Changing an antibody interface on a DUF5659 protein

The starting design is an antibody Fv that sets both of its variable domains against a DUF5659 domain-containing protein from Arcobacteraceae.

Target sequence: MNNKTTHLINILTQLLDGKKLSSIDIRASNSNQYFCTIKNNGIELIEVIKPNLTNRGYHLERRLNLSDDNLKKAKQYLDKLKGIV

Starting design: VH: DVQLQESGPSLVKPSQTLSLTCSVTGDSSRRFQWSWIRKFPGNRLEYMGYVLGGRITEYNPSLKSRISITRDTSKNQYYLDLNSVTTEDTATYYCANGSTHYWGQGTLVTVSA VL: DIVLTQSPATLSVTPGNSVSLSCRASQSVDNMLHWYQQKSHESPRLLIKYASESASGIPSRFRGRGRGTRFRLSINSVETEDFGMYFCQQTLGYNYTFGGGTKLEIK

The two are predicted to dock like this:
């Protein structure tokens, strides 16, 4: 399993636990790519602009849209990434 | 923080249905995945299954024919029903949130004639 | 099912010494391996998630390592409150499974 897939599994699992996540919560360079990959797989994220704590820049905070259809899509994608389709 | 409390009978007869309730307090409205785990005598842990959202479930294949995990959205409660129990179902039962970050205190259920 | 084999079954240690607990998976679970502590009359407590990431509020003396099929939990300078059962769990497969546990006891 490559590093990209491992990061996607980690992120999806936390989102399915109801957590809010941003690029500063992910220990990987260019972690915004993982959120983009999740959205490109038809999974709806609620994104809120937040100021960075340690500088004057900004980041996006993400959580799953709570509809049952979206939760099902997120779980199906997680299962595919784990190879248990 | 989320707090979980299991409740139900401590003694169930063989062939009956074991029914437990998990009562949840705290910010549970944002939690989607709720699990049941049991610990047998001799310290063996078994993951039983989960409910995700309101109705999406996945069960341990060894229990799939006799297990049901459900949610009552109006009461902030989650339920375990285990049909056709035997003495081998004697265990401490825990409910847990998400990837098992928060566990209830557990409830011992004995299956005995 | 993915079988997790923990060793040793029992580990006796004098407080202040360091120990390492082992968990081996029957097939690769990548980093989807988590460690729990359970003291007598308590619920399980998550220590380490995803092989090496400390759970919130866990003392730094607990460290996890590994990927694939071989994992370790290290406890540096064991304290008296650390005695109890330790379990590994994998969450890659359909059926999340636990290891048989290691009992950490006073020597």
């Amino acid at each position: 399993m490559n590093n990209k897939t491992t990061h996607l599994i980690n992120i999806l699992t936390q989102l399915l636990d109801g957590k809010k996540l941003s690029s500063i919560d992910i220990r990987a360079s260019n972690s915004n790519q993982y959120f983009c990959t999740i959205k490109n797989n038809g999974i709806e994220l609620i994104e809120v602009i937040k100021p960075n704590l340690t500088n004057r820049g900004y980041h996006l905070e993400r959580r799953l849209n709570l509809s049952d259809d979206n939760l099902k899509k997120a779980k199906q994608y997680l299962d595919k990434l784990k190879g248990i389709v | 923080d989320v707090q979980l409390q299991e409740s139900g009978p401590s003694l169930v007869k063989p062939s009956q249905t074991l029914s437990l309730t998990c009562s949840v307090t705290g910010d549970s409205s944002r939690r989607f995945q709720w699990s049941w785990i049991r610990k047998f005598p001799g310290n063996r842990l078994e993951y039983m299954g989960y409910v995700l959202g309101g109705r999406i479930t996945e069960y341990n294949p060894s229990l799939k024919s006799r297990i049901s995990i459900t949610r009552d959205t109006s009461k902030n409660q989650y339920y375990l029903d285990l049909n056709s129990v035997t003495t081998e179902d004697t265990a401490t039962y825990y409910c847990a949130n998400g990837s098992t970050h928060y566990w209830g205190q557990g409830t011992l259920v004995t299956v005995s004639a | 099912d993915i079988v997790l084999t923990q060793s040793p079954a029992t580990l006796s240690v004098t407080p202040g010494n360091s120990v390492s607990l082992s968990c081996r998976a029957s097939q690769s679970v990548d980093n989807m391996l988590h460690w729990y502590q359970q003291k007598s009359h308590e619920s399980p407590r998550l220590l380490i998630k995803y092989a090496s990431e400390s759970a919130s509020g866990i003392p730094s003396r607990f460290r996890g390592r590994g990927r694939g099929t071989r994992f370790r939990l290290s406890i540096n300078s064991v304290e008296t409150e650390d005695f109890g059962m330790y379990f590994c769990q994998q969450t890659l497969g359909y059926n999340y499974t636990f290891g048989g546990g290691t009992k950490l006891e006073i020597k």

Residues are numbered sequentially along each chain, not by an antibody scheme. Binder residues carry VH or VL, and all others belong to the target. Every structure and effect described here comes from a computer prediction of the interface, not from measurement.

The VH loops lie over target Leu16, Asp17 and Gly18 and along the helix bearing Asp68, Leu71 and Lys75, where VH Glu58 makes a salt bridge with the lysine. VL covers the target's N-terminal stretch from Met1 to Asn10 and reaches Lys82 and Ile84 near the other end of the chain.

The first variant changes VH Gln33 to Arg in CDR-H1, where the glutamine only grazes target Leu16. Computed binding goes up sharply, making this the best design so far. The arginine forms a salt bridge with Asp17, while VH Tyr50 gives up a hydrogen bond to Lys75. The gain probably comes from replacing a nearly idle neutral side chain with a long, positive one that reaches the acid.

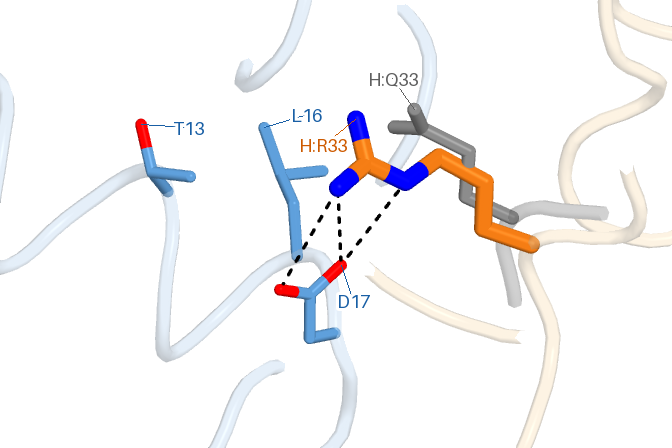
VH Gln33 to Arg near target Thr13, Leu16 and Asp17, with the old side chain in gray, the new one in orange and target residues in blue. In every panel, a dashed line is a polar contact in that particular model; the text goes by what most predictions agree on, which may be fewer bonds.

Next door, VH Phe32 rests against target Asp17, Gly18 and Leu66. Changing it to Gln leaves computed binding about level, so Phe stays. The glutamine keeps Leu66 and trades the other contacts for Leu71, which suggests that an aromatic ring is not essential here.

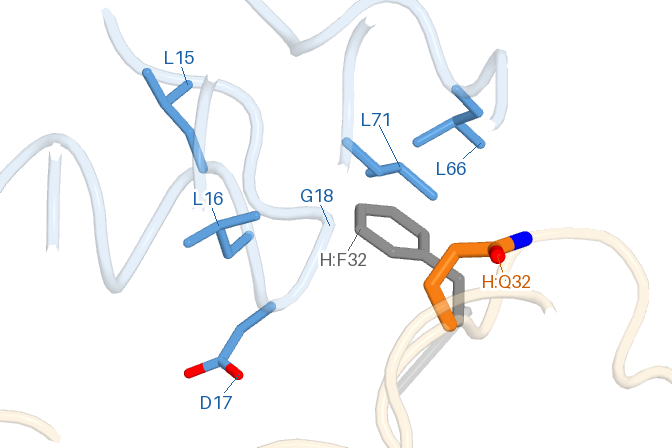
VH Phe32 to Gln, shown with target Leu15 through Gly18, Leu66 and Leu71.

The same residue is then changed from VH Phe32 to Pro. Computed binding goes up, and the proline is carried forward. It holds the phenylalanine's contacts with Asp17, Gly18 and Leu66 and adds Leu71. Its compact, nonpolar ring seems to fit the whole patch, and it may also steady the loop.

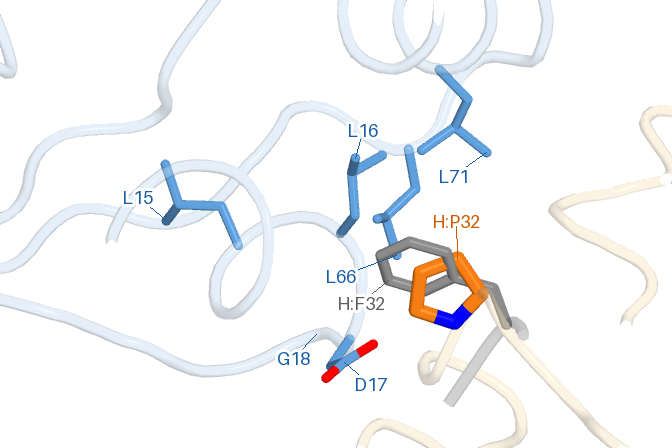
VH Phe32 to Pro, shown with target Leu15 through Gly18, Leu66 and Leu71.

In CDR-H2, VH Gly53 sits just within reach of target Asp68 and Leu71. With Gly53 changed to Asp, computed binding goes down, and the change is dropped. The aspartate touches Leu71 but brings its negative charge close to Asp68, and the backbone of VH Gly54 loses its hydrogen bond to that residue. Repulsion between the acids is the likely cause.

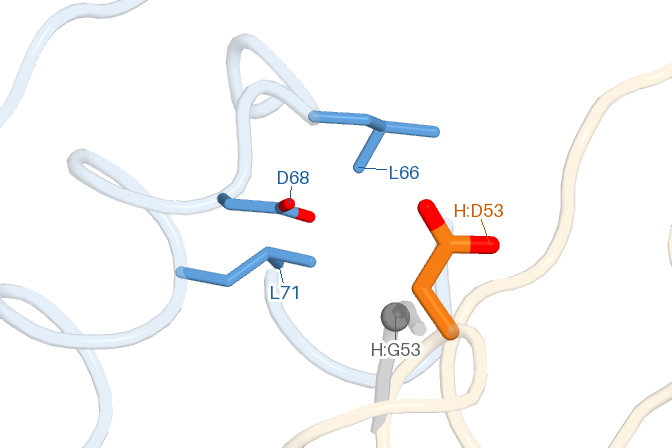
VH Gly53 to Asp beside target Leu66, Asp68 and Leu71.

Another variant changes VH Leu52 to Tyr. The leucine nestles among target Leu16, Leu71 and Lys75. Computed binding goes down steeply, so Leu is kept. Tyrosine still meets Leu16 and Lys75 but misses Leu71, suggesting that a long, flat ring cannot fill this spot as the branched leucine does.

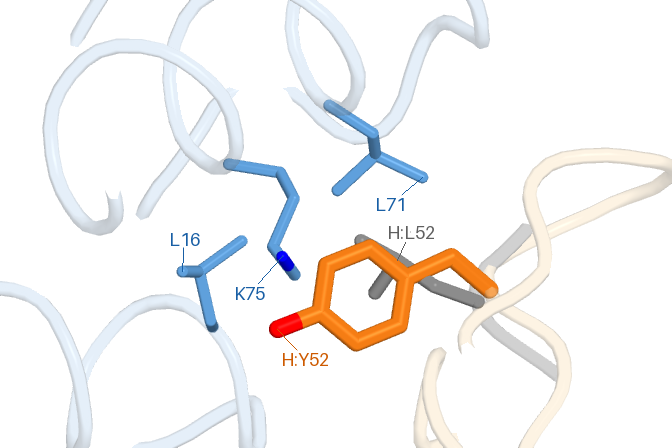
VH Leu52 to Tyr among target Leu16, Leu71 and Lys75.

VH Ile56 to Thr is tried together with VL Asn31 to Met. The isoleucine lies along target Leu71, Lys72 and Lys75, and the asparagine hydrogen-bonds to Asn10. Computed binding hardly moves, and neither change is kept. The threonine retains only Lys75, and the methionine just brushes Asn10 and Arg27. Meanwhile VH Arg55 gains a salt bridge with Asp68, which may offset those losses.

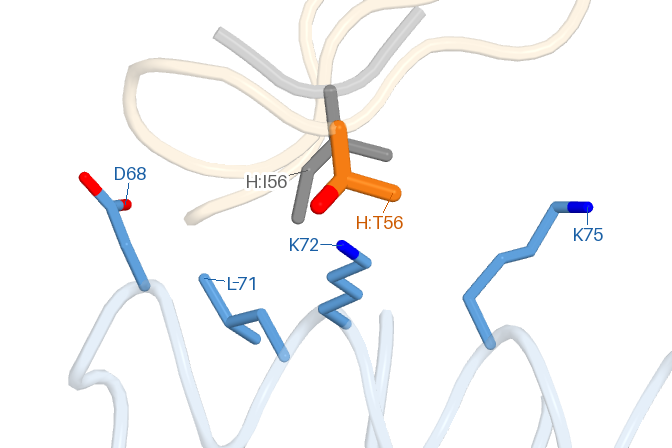
VH Ile56 to Thr with target Asp68, Leu71, Lys72 and Lys75.

In the best design so far, VH Arg55 has only a glancing contact with target Asp68. Changing it to Pro makes computed binding go down, and the arginine stays. Proline finds no lasting contact with the target, and VL Met32 comes away from Ile9. The loss may reflect a constrained CDR-H2 backbone or the removal of a positive charge near Asp68.

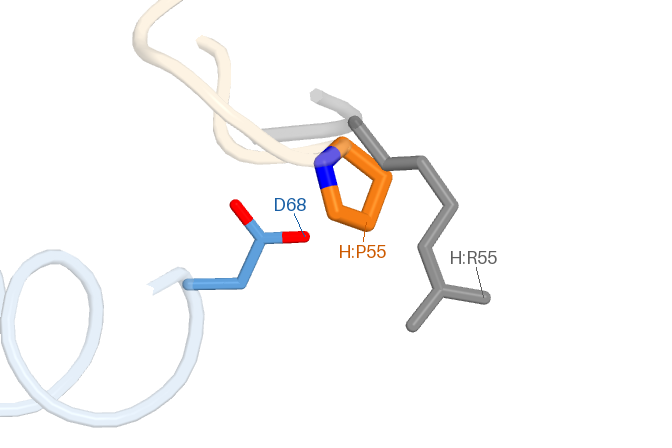
VH Arg55 to Pro near target Asp68.

The next variant combines VH Leu52 to Phe with VH Ser99 to Asp. The leucine contacts target Leu16, Leu71 and Lys75, while the serine, in CDR-H3, lies against Asp17 with a backbone hydrogen bond. Computed binding goes down by a wide margin, and both changes are discarded. Phenylalanine misses Leu71, as tyrosine did. The new aspartate loses the hydrogen bond and scarcely reaches Asp17, a poor partner for another acid, and VH Pro32 slips off Gly18. Either change could be responsible.

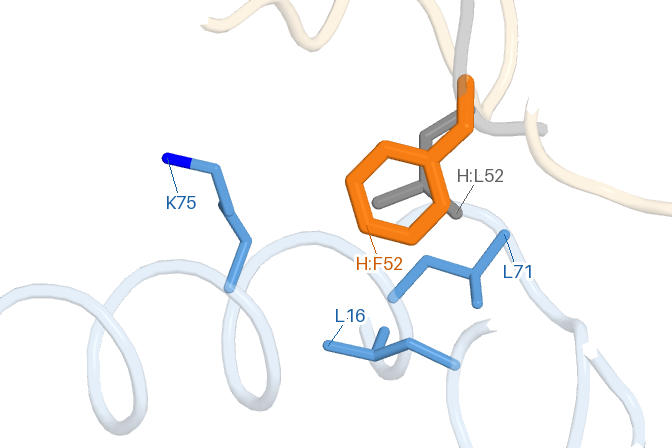
VH Leu52 to Phe among target Leu16, Leu71 and Lys75.

Over in CDR-L3, VL Tyr96 makes only light contact with target Lys82. Changing it to Asp has no clear effect on computed binding, so Tyr remains. The aspartate does not pair with the lysine or settle against anything else on the target. Although VH Pro32 picks up Leu16 and VH Arg55 a backbone hydrogen bond to Asp68, this VL position appears to contribute little.

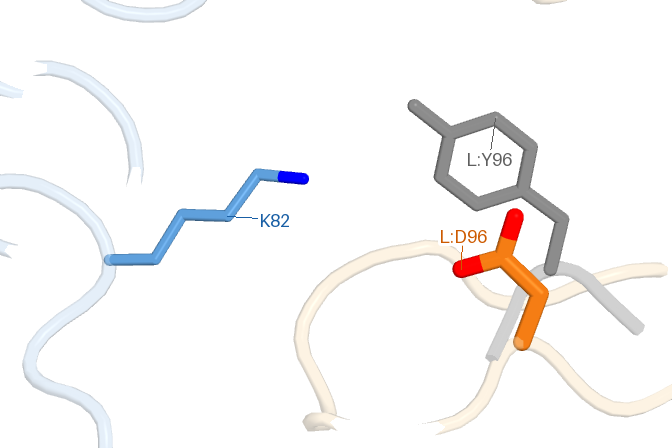
VL Tyr96 to Asp near target Lys82.

VL Asp30, in CDR-L1, touches and hydrogen-bonds to target Thr6. When it is changed to Tyr, computed binding holds steady, and the change is set aside. The ring leans on Met1 instead, apparently exchanging a polar contact for a nonpolar one of similar value.

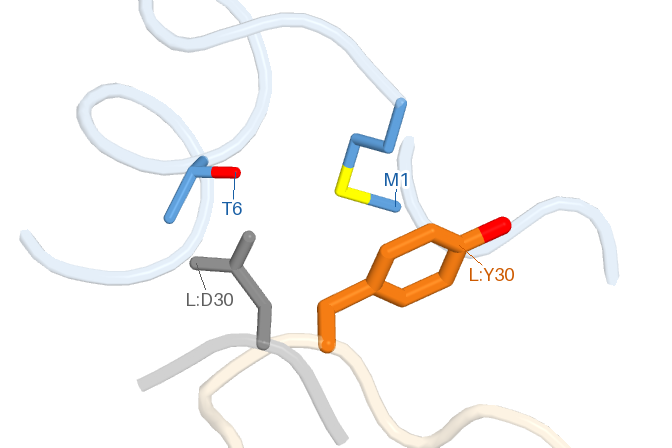
VL Asp30 to Tyr with target Met1 and Thr6.

VH Pro32 to Ile is then paired with VH Leu52 to Gln. The proline covers target Asp17, Gly18, Leu66 and Leu71, and the leucine covers Leu16, Leu71 and Lys75. Computed binding goes down heavily, and neither change survives. The binder shifts on the target: the isoleucine has no stable contact, the glutamine only skims Leu16, and VH Tyr50 leaves Lys75. Disturbing both residues probably undoes the nonpolar center of the interface, though their separate shares are unknown.

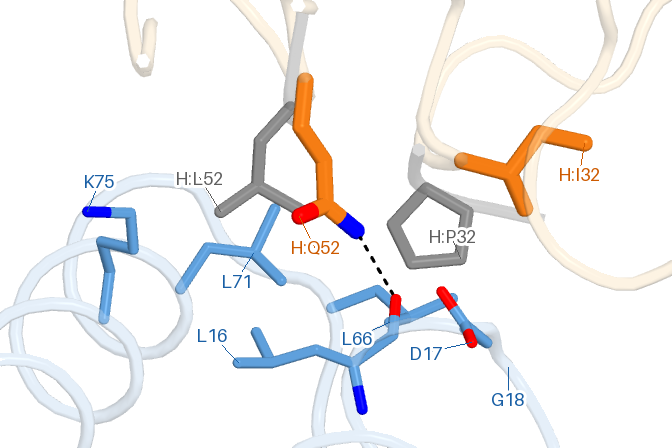
VH Pro32 to Ile and VH Leu52 to Gln with target Leu16, Asp17, Gly18, Leu66, Leu71 and Lys75.

A further variant changes VH Leu52 to Trp, again at the spot bounded by target Leu16, Leu71 and Lys75. Computed binding goes far down, and Leu stays. Like the other aromatic residues, tryptophan keeps Leu16 and Lys75 but loses Leu71. VH Pro32 also parts from Leu66, and VH Gly54 loses its hydrogen bond to Asp68, as though the bulky ring were pushing the neighboring loops away.

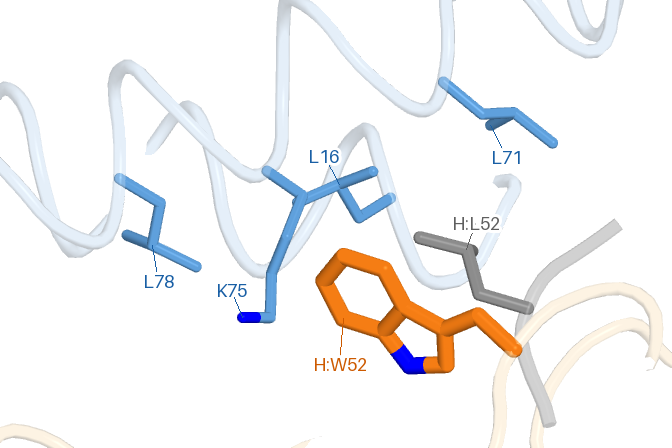
VH Leu52 to Trp among target Leu16, Leu71, Lys75 and Leu78.

The framework residue VL Lys49 holds a positive charge close to target Lys19. Changing it to Glu leaves computed binding essentially unchanged, and Lys is retained. The glutamate does form a salt bridge with Lys19, and VH Pro32 swaps Gly18 for Leu16. The contacts do not explain why the better charge match brings no gain.

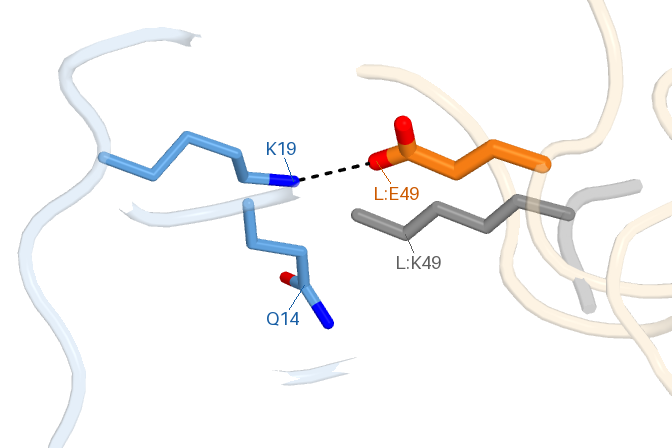
VL Lys49 to Glu with target Gln14 and Lys19.

VH Gly54 to Ser comes together with VL Thr91 to Ile. Both old residues make backbone hydrogen bonds, the glycine to target Asp68 and the threonine to Lys82. Computed binding goes up, and the pair joins the best design so far. Both backbone bonds persist, and the serine's hydroxyl adds a hydrogen bond to Asp68. A small donor suits that carboxylate and offers a plausible explanation, but neither change is tested alone.

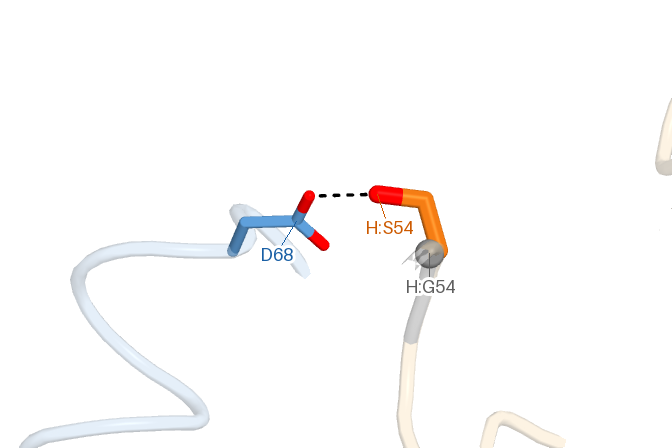
VH Gly54 to Ser beside target Asp68.

VL Gly93, in CDR-L3, is in marginal contact with target Ile84. Computed binding goes down when it is changed to Ser, so the glycine stays. The serine makes no steady contact, and although VL Leu92 gains a backbone hydrogen bond to Lys82, VL Tyr94 loses its hold on Ile84. Glycine may allow a loop shape that keeps the tyrosine in place.

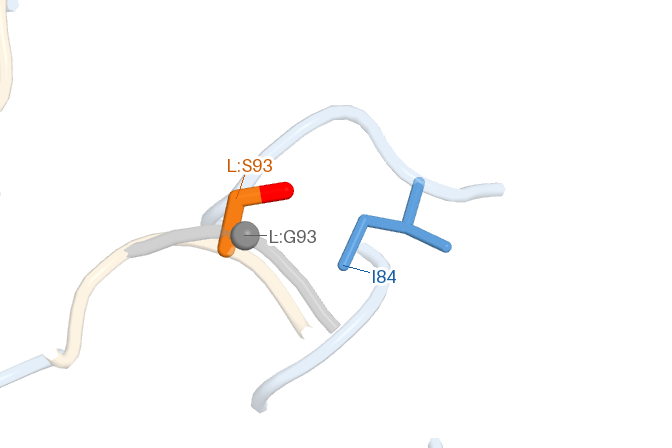
VL Gly93 to Ser near target Ile84.

VL Tyr50 to Asn is tried with VL Leu92 to Phe. The tyrosine, in CDR-L2, lies against target Asn10 and Gln14, and the leucine against Lys82. Computed binding goes up, and both changes are kept. The asparagine only grazes Asn10, but the phenylalanine spans Met1, Lys82 and Ile84 and makes a backbone hydrogen bond to Lys82. VL Arg67 gains a hydrogen bond to the Met1 backbone, VL Tyr94 reaches Asp79, and VH Glu58 is no longer close to that acid. A larger nonpolar surface bridging the target's two ends could explain the gain, though the changes are not separated.

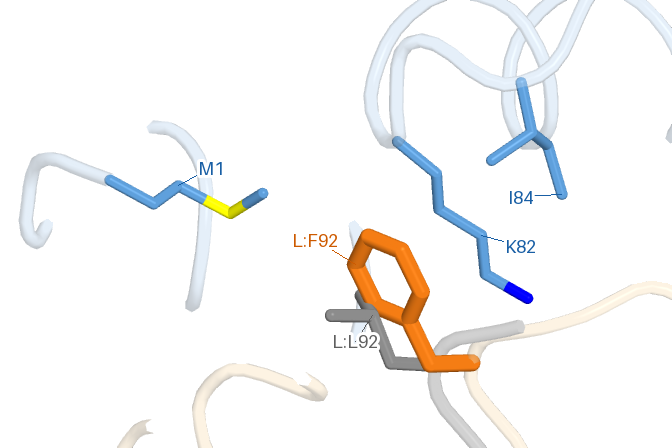
VL Leu92 to Phe with target Met1, Lys82 and Ile84.

That variant is the best overall, with a confidently predicted interface and computed binding far above the start. It differs by VH Pro32, Arg33 and Ser54 and VL Asn50, Ile91 and Phe92.

Final design: VH: DVQLQESGPSLVKPSQTLSLTCSVTGDSSRRPRWSWIRKFPGNRLEYMGYVLGSRITEYNPSLKSRISITRDTSKNQYYLDLNSVTTEDTATYYCANGSTHYWGQGTLVTVSA VL: DIVLTQSPATLSVTPGNSVSLSCRASQSVDNMLHWYQQKSHESPRLLIKNASESASGIPSRFRGRGRGTRFRLSINSVETEDFGMYFCQQIFGYNYTFGGGTKLEIK

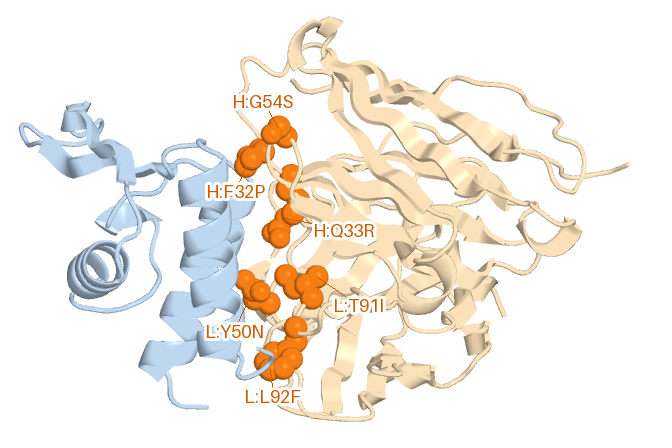
The final complex, with the target in pale blue, the binder in pale orange and the side chains that differ from the start as orange spheres.

The predictions favor compact nonpolar side chains over the target's Leu16, Leu66 and Leu71, namely proline at VH 32 and leucine at VH 52, with VH Ile56 alongside. Around that patch they favor partners for the target's charges: arginine at VH 33 and serine at VH 99 for Asp17, and glutamate at VH 58 for Lys75. Serine at VH 54, bonding to Asp68, and phenylalanine at VL 92, spanning Met1, Lys82 and Ile84, also look useful, although each arrives with a second change. Glycine at VL 93 seems to help VL Tyr94 stay on Ile84.

The predictions argue against aromatic rings at VH 52, an acid at VH 53, proline at VH 55 and serine at VL 93. The changes tried at VL 30, 49 and 96 make little difference, so the modelled interface appears to depend most on a close fit at the target's leucines and a positive partner for its Asp17.